The target is a single-stranded DNA-binding protein from Erysipelotrichaceae. The site considered here spans several of its β-strands and the loop at its N-terminus.

Target sequence: MLNVFCLAGRLAEDPVMRETPGGIRMAEVTLEVERPFANAQGLYEKDRITLEVWRGLADTIGSVCRGGSWVTAKGRIASRPYEKDGKVWNNYSFVAERVDVLS

Starting binder: QGLIIVNLSSGASPEELADDLDAMLRGGLRLVRAGIDSAILRALVSVLRDPEAQRQIAALRGGDESALDPISRIMERHFDRESALAEAERRRRQ

All structures and binding outcomes described here are computed predictions, not measurements. Each mutant is made from the best design so far, called the reference, and replaces it only by improving on it. Residues belong to the binder unless assigned to the target.

## Mutant 1: G2Q, V6Y, S38N

In the strand, Gly2 has no steady contact and Val6 grazes target Val4, while loop residue Ser38 hydrogen-bonds to target Thr72 and Asp100. How would G2Q, V6Y and S38N change the binder's predicted engagement?

They weaken it greatly in the model. Asn38 keeps the bond to target Thr72 but only packs against Asp100 and Leu102, and Ala39 loses its backbone bond to target Asp100. Gln2 and Tyr6 make little or no contact. The lost bonds may be responsible, though no substitution is isolated.

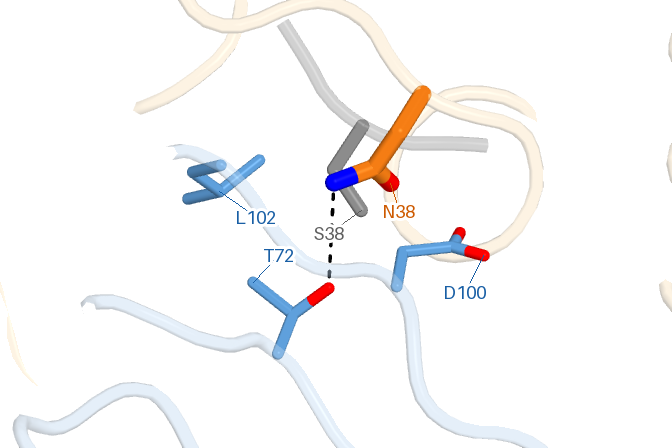
S38N beside target Thr72, Asp100 and Leu102, with the old side chain gray, the new one orange and target residues blue. Each close-up shows one of several predicted models, with close polar atoms joined by dashes; a bond that most other predictions lack is treated as absent in the text.

## Mutant 2: A39P, S46D, S72D

In helix 2, Ala39 makes its backbone bond to target Asp100 and Ser46 has no lasting contact. Ser72, in helix 4, brushes target Met1 and Leu2. Which is predicted to bind more tightly, the A39P, S46D, S72D mutant or the reference?

Neither; they look equivalent. Pro39 trades the bond for packing on target Asp100, Asp72 rests against target Leu2, and Asp46 stays clear. Gains and losses may cancel.

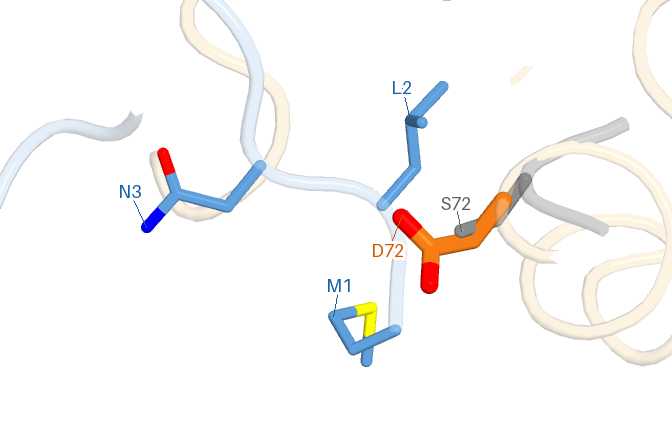
S72D with target Met1, Leu2 and Asn3.

## Mutant 3: V6L, I40Y, E76D

Val6 lightly touches target Val4. Ile40, in helix 2, nestles among target Thr72, Ala73, Lys74, Arg98 and Asp100, and Glu76, in helix 4, forms a salt bridge with target Lys74. Can the V6L, I40Y, E76D mutant out-bind the reference?

No, it is predicted to fall far short, with no reliable binding mode. Tyrosine may be too bulky for the isoleucine's niche, or aspartate too short to reach the lysine.

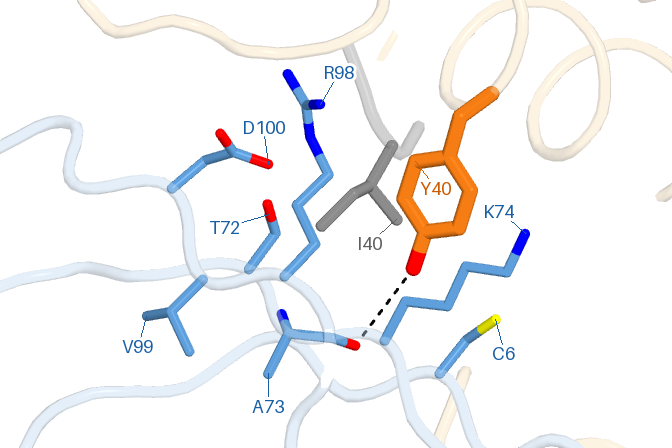
I40Y with target Thr72, Ala73, Lys74, Arg98 and Asp100.

## Mutant 4: M75F

Met75, in helix 4, lies against target Val4. After M75F, does the binder bind more or less avidly?

Much less avidly, the prediction suggests, and its placement becomes uncertain. A rigid ring probably cannot fit where flexible methionine does.

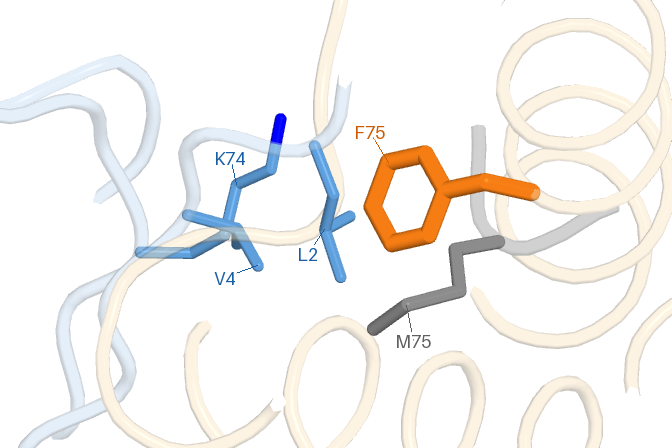
M75F laid onto the reference pose, with target Leu2, Val4 and Lys74.

## Mutant 5: D80K

Asp80, in helix 4, forms a salt bridge with target Arg98. How would D80K change engagement?

It sharply weakens predicted engagement, leaving no convincing complex. The likely cause is charge reversal, which turns attraction to the arginine into repulsion.

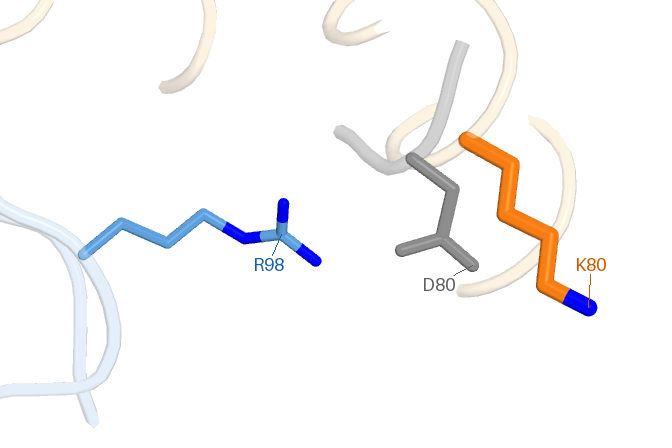
D80K laid onto the reference pose, with target Arg98.

## Mutant 6: S9E

Ser9 sits in a loop without steady target contact. Compare S9E with the reference: which binds more tightly?

The S9E mutant is predicted to, and it becomes the reference. Glu9 also stays off the target. Elsewhere, Ser72 gains a hydrogen bond to the backbone of target Met1, while Ser83 loses one to target Arg98. This exchange does not clearly explain the gain.

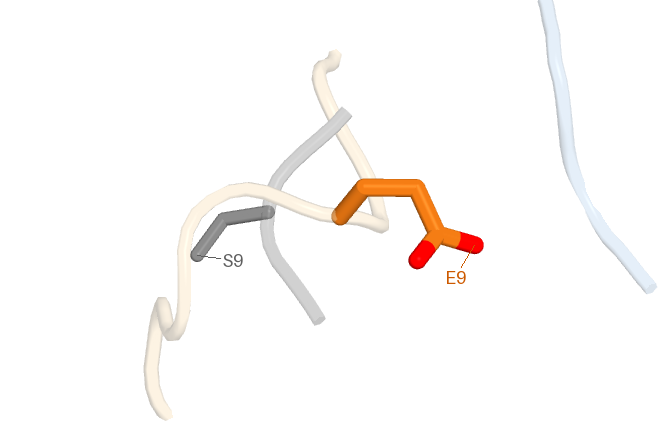
S9E, with no target residue near enough to draw.

## Mutant 7: F79W

Phe79, in helix 4, presses against target Val4, Cys6 and Lys74. Can F79W out-bind the reference?

No, its computed binding falls far short, and it finds no dependable position on the target. The larger ring may overfill a closely fitted space.

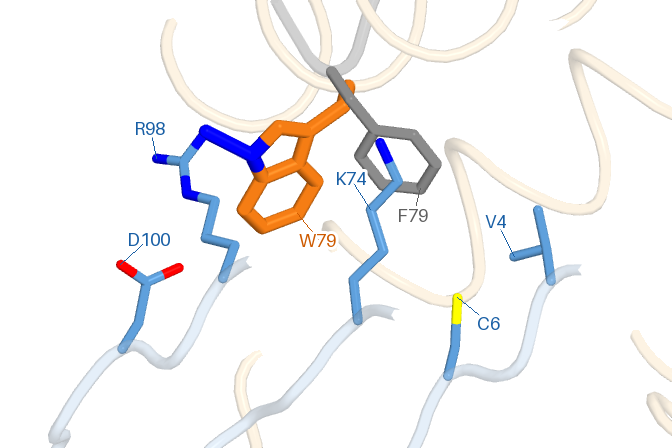
F79W with target Val4, Cys6 and Lys74.

## Mutant 8: I5Y, I40M, S83Y

Strand residue Ile5 contacts target Leu7 and Phe94, Ile40 occupies its niche by target Thr72, and Ser83, in helix 4, now only grazes target Arg98. After I5Y, I40M and S83Y, is binding more or less avid?

Far less avid in the model, with no trustworthy arrangement. Replacing two branched isoleucines may spoil the packing, but the three effects cannot be separated.

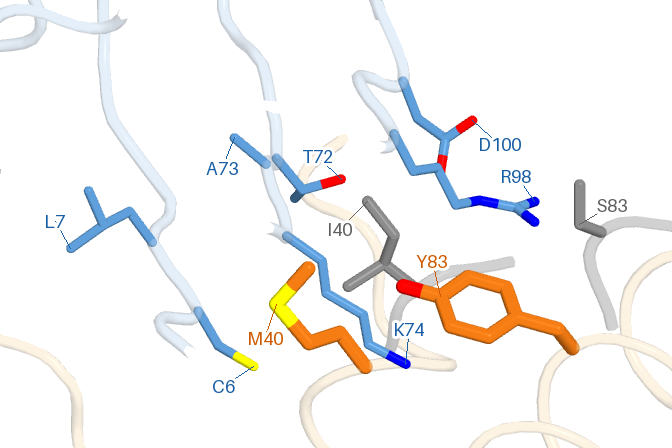
I40M and S83Y with target Thr72, Lys74, Arg98 and Asp100.

## Mutant 9: L8A

Leu8, in the loop after the strand, leans on target Met1. How would L8A change engagement?

Predicted engagement weakens greatly, and the binder cannot be placed with confidence. Alanine presumably gives up hydrophobic contact that nothing in this background replaces.

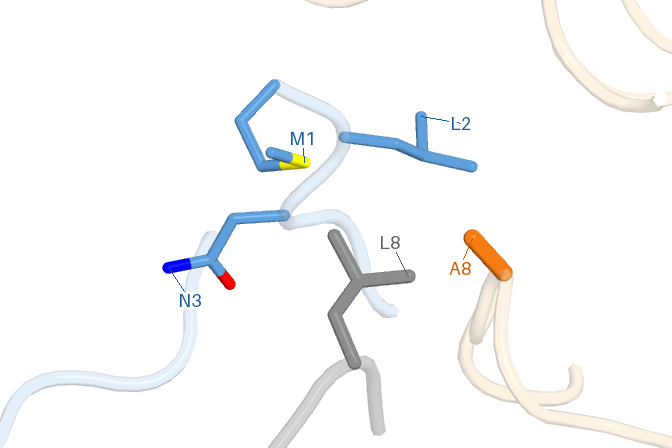
L8A laid onto the reference pose, with target Met1, Leu2 and Asn3.

## Mutant 10: F79V

Phe79 spans target Val4, Cys6 and Lys74. Compare F79V with the reference: which binds more tightly?

The reference, by a wide predicted margin; the mutant has no credible bound structure. Valine is probably too small to cover this patch. Since tryptophan also fares badly, the position seems to need phenylalanine's size and shape.

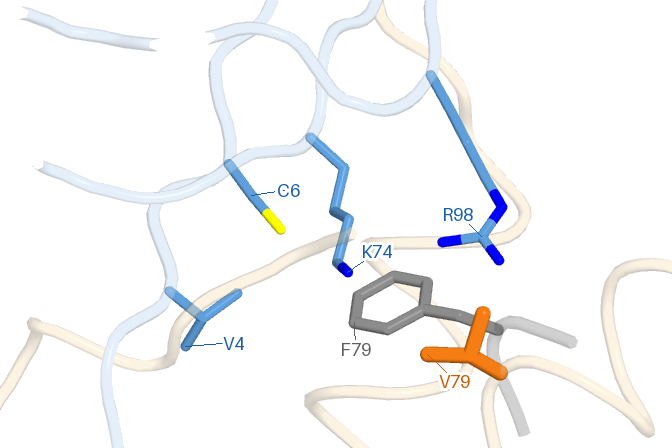
F79V laid onto the reference pose, with target Val4, Cys6 and Lys74.

## Mutant 11: L8A, A39P, E82Q

Leu8 touches target Met1, the Ala39 backbone bonds to target Asp100, and Glu82, in helix 4, has no regular contact. Can the L8A, A39P, E82Q mutant out-bind the reference?

Yes, it is predicted to, and all three substitutions carry forward. Ala8 forms a backbone-to-backbone hydrogen bond with target Leu2, and Pro39 packs against target Asp100. Met24 gains contact with target Val4 and Phe5, and Ser83 regains its bond to target Arg98. Meanwhile Ile36 leaves target Trp70, and Ser38 loses its bond to target Asp100.

L8A alone is damaging, so its effect depends on its companions. Proline's rigidity may steady helix 2 enough to make the leucine dispensable.

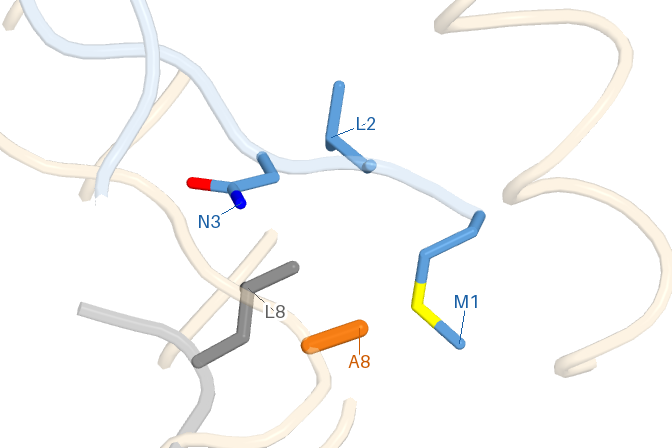
L8A with target Met1, Leu2 and Asn3.

## Mutant 12: P39A

Pro39 rests on target Asp100. After P39A, does the binder bind more or less avidly?

Much less avidly, by prediction. Ala39 makes no steady contact, Ser38 stops packing on target Asp100, and Ser72 loses its bond to target Met1. This isolates proline as important here, perhaps for holding the neighboring loop in shape, though it brings no evident gain in mutant 2.

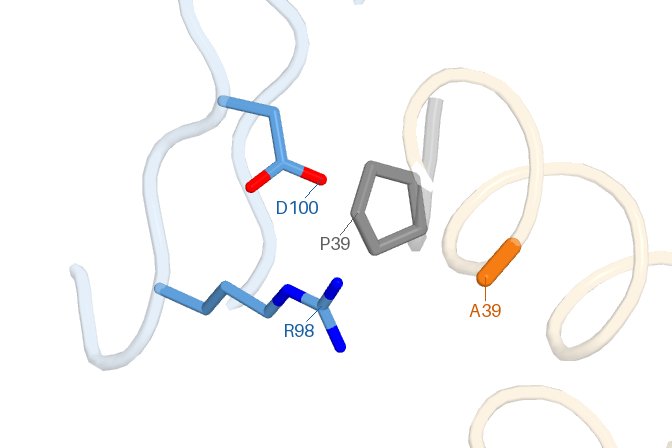
P39A with target Arg98 and Asp100.

## Mutant 13: N7L, M24I, E76Q

Strand residue Asn7 skims target Leu2, Asn3 and Ile77. Met24, in helix 1, covers target Val4, Phe5 and Cys6, and Glu76 pairs with target Lys74 near the like-charged target Glu97. How would N7L, M24I and E76Q change engagement?

They severely weaken modelled engagement. Leu7 packs on target Leu2 and Val4 and bonds to the latter's backbone, but Ile24 merely brushes target Cys6, Gln76 keeps only a hydrogen bond to target Lys74, and Met75 leaves target Val4. The lost packing and salt bridge may outweigh the gains.

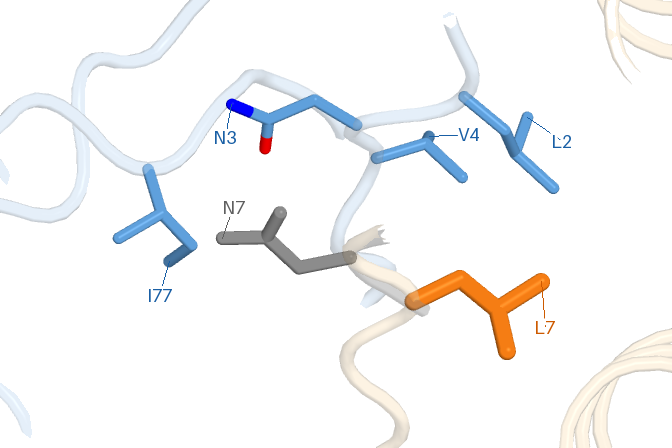
N7L with target Leu2, Asn3, Val4 and Ile77.

## Mutant 14: I4W

Strand residue Ile4 shares a backbone hydrogen bond with target Cys6. Compare I4W with the reference: which binds more tightly?

The I4W mutant does in the prediction, and it becomes the reference. Trp4 keeps the bond and also packs against target Cys6, so its broad ring probably reinforces the strand pairing.

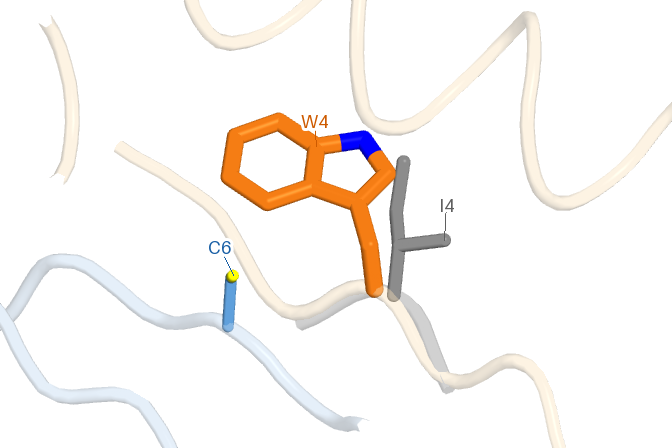
I4W with target Cys6.

## Mutant 15: I5V

Ile5 now sits against target Ile77 and Phe94. Can I5V out-bind the reference?

No, the prediction is a tie, so Ile5 stays. Val5 loses target Phe94 but keeps target Ile77, suggesting that a smaller branched hydrophobic side chain suffices.

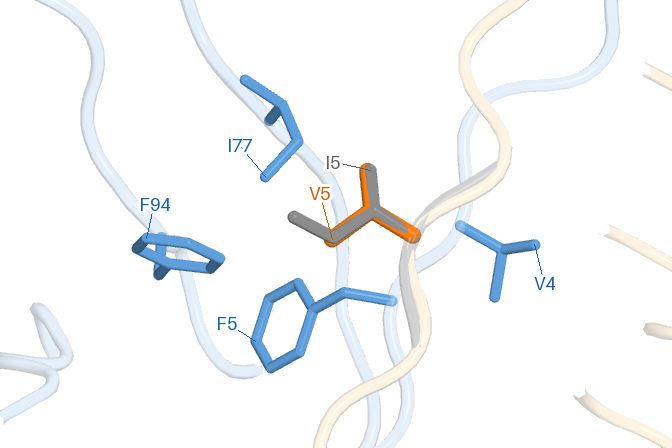
I5V with target Val4, Phe5, Ile77 and Phe94.

## Mutant 16: I5G, L31V, P39Y

Ile5 contacts target Ile77 and Phe94, Leu31 in helix 1 just reaches target Ala8, and Pro39 meets target Asp100. After I5G, L31V and P39Y, is binding more or less avid?

Far less avid, as computed, with no well-defined complex. Glycine may loosen the strand and remove its packing, and losing proline is another plausible cause.

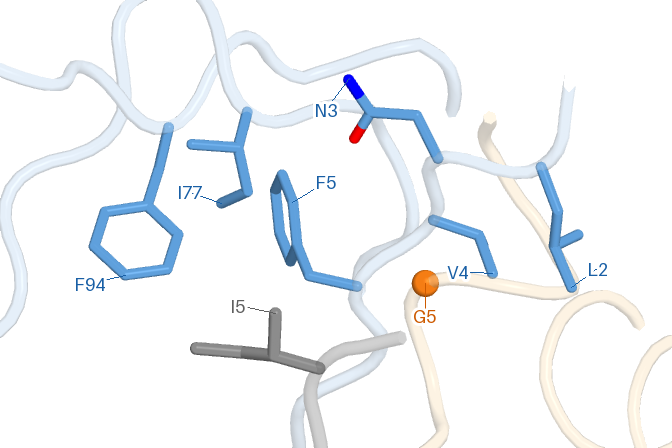
I5G laid onto the reference pose, with target Phe5, Ile77 and Phe94.

## Mutant 17: N7F, P39K, I40Y

Asn7 skims target Leu2, Asn3 and Ile77, while Pro39 and Ile40 pack around target Asp100. How would N7F, P39K and I40Y change engagement?

They greatly weaken predicted engagement, and no reliable placement emerges. Suspicion falls on helix 2, since other mutants that replace Pro39 or Ile40 also fare poorly, but no single cause is established.

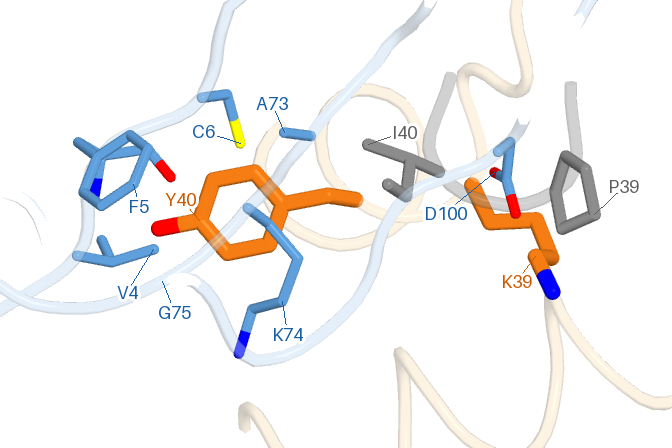
I40Y and P39K laid onto the reference pose, with target Cys6, Ala73, Lys74 and Asp100.

## Mutant 18: N7A, A8V, P39T

Asn7 has only light contacts, Ala8 touches target Met1 and bonds to target Leu2, and Pro39 lies on target Asp100. Which binds more tightly, the N7A, A8V, P39T mutant or the reference?

The reference does, by far, in the model. The binder shifts, and none of the new residues holds a contact. Ile5 also leaves target Ile77, and Ser38 leaves target Asp100. Disturbing two anchoring regions together may let the binder slip.

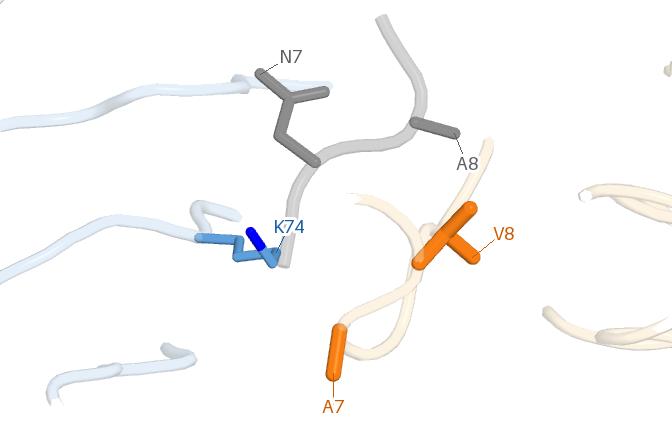
A8V and N7A with target Lys74, the old binder laid onto the new pose.

## Mutant 19: N7R

Asn7 lies at the fringe of target Leu2, Asn3 and Ile77. Can N7R out-bind the reference?

No, they tie in predicted binding, and Asn7 stays. Arg7 packs against target Asn3 and Ile77, but the cost of ordering a long side chain may offset that contact.

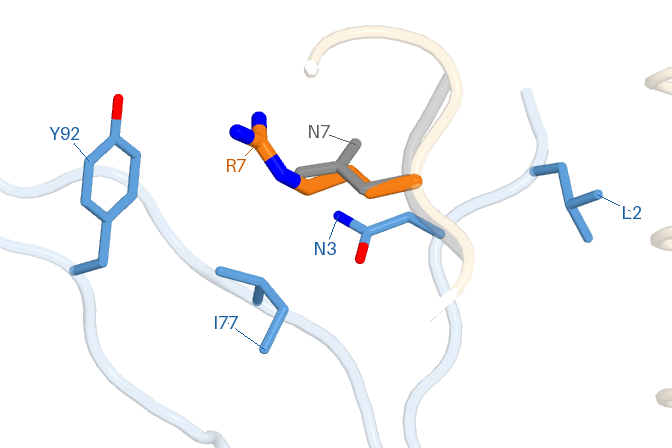
N7R with target Leu2, Asn3, Ile77 and Tyr92.

## What the predictions favor

The best design is mutant 14, which carries I4W, L8A, S9E, A39P and E82Q. It is predicted to bind far better than the starting binder, with a confidently modelled interface.

Final binder: QGLWIVNAESGASPEELADDLDAMLRGGLRLVRAGIDSPILRALVSVLRDPEAQRQIAALRGGDESALDPISRIMERHFDRQSALAEAERRRRQ

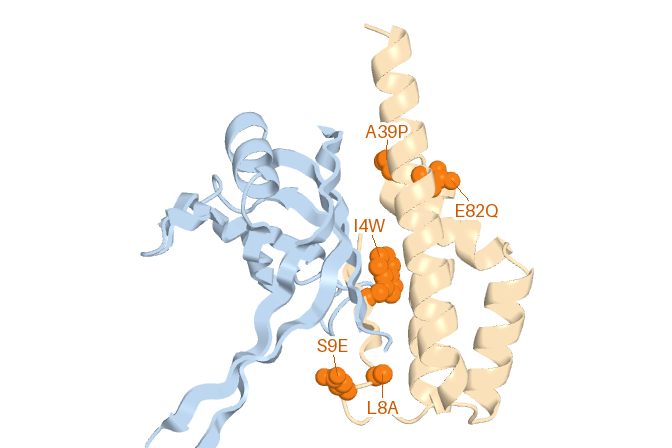
The final complex, with the target pale blue, the binder pale orange and side chains that differ from the start as orange spheres.

The predictions favor a binder strand paired with the target's N-terminal segment, through backbone bonds from binder positions 2, 4, 6 and 8. Tryptophan suits position 4, isoleucine or valine suits position 5, and position 7 accepts asparagine or arginine. Glutamate is preferred at position 9 despite having no steady contact.

Around target Thr72 and Asp100, the favored set is a hydrogen-bonding Ser38, a rigid Pro39 and a branched, hydrophobic Ile40, although positions 38 and 40 are varied only alongside others. Alanine at position 8 fares well only when Pro39 is present.

Over target Val4 and Cys6, the models prefer closely fitted hydrophobic side chains: Met75, Phe79 and probably Met24. Beside these, acidic Asp80 meets target Arg98 and, on weaker evidence for its importance, Glu76 meets target Lys74. The predictions argue against phenylalanine at position 75, a larger or much smaller residue at 79, a positive charge at 80, and removing Pro39 once position 8 is alanine.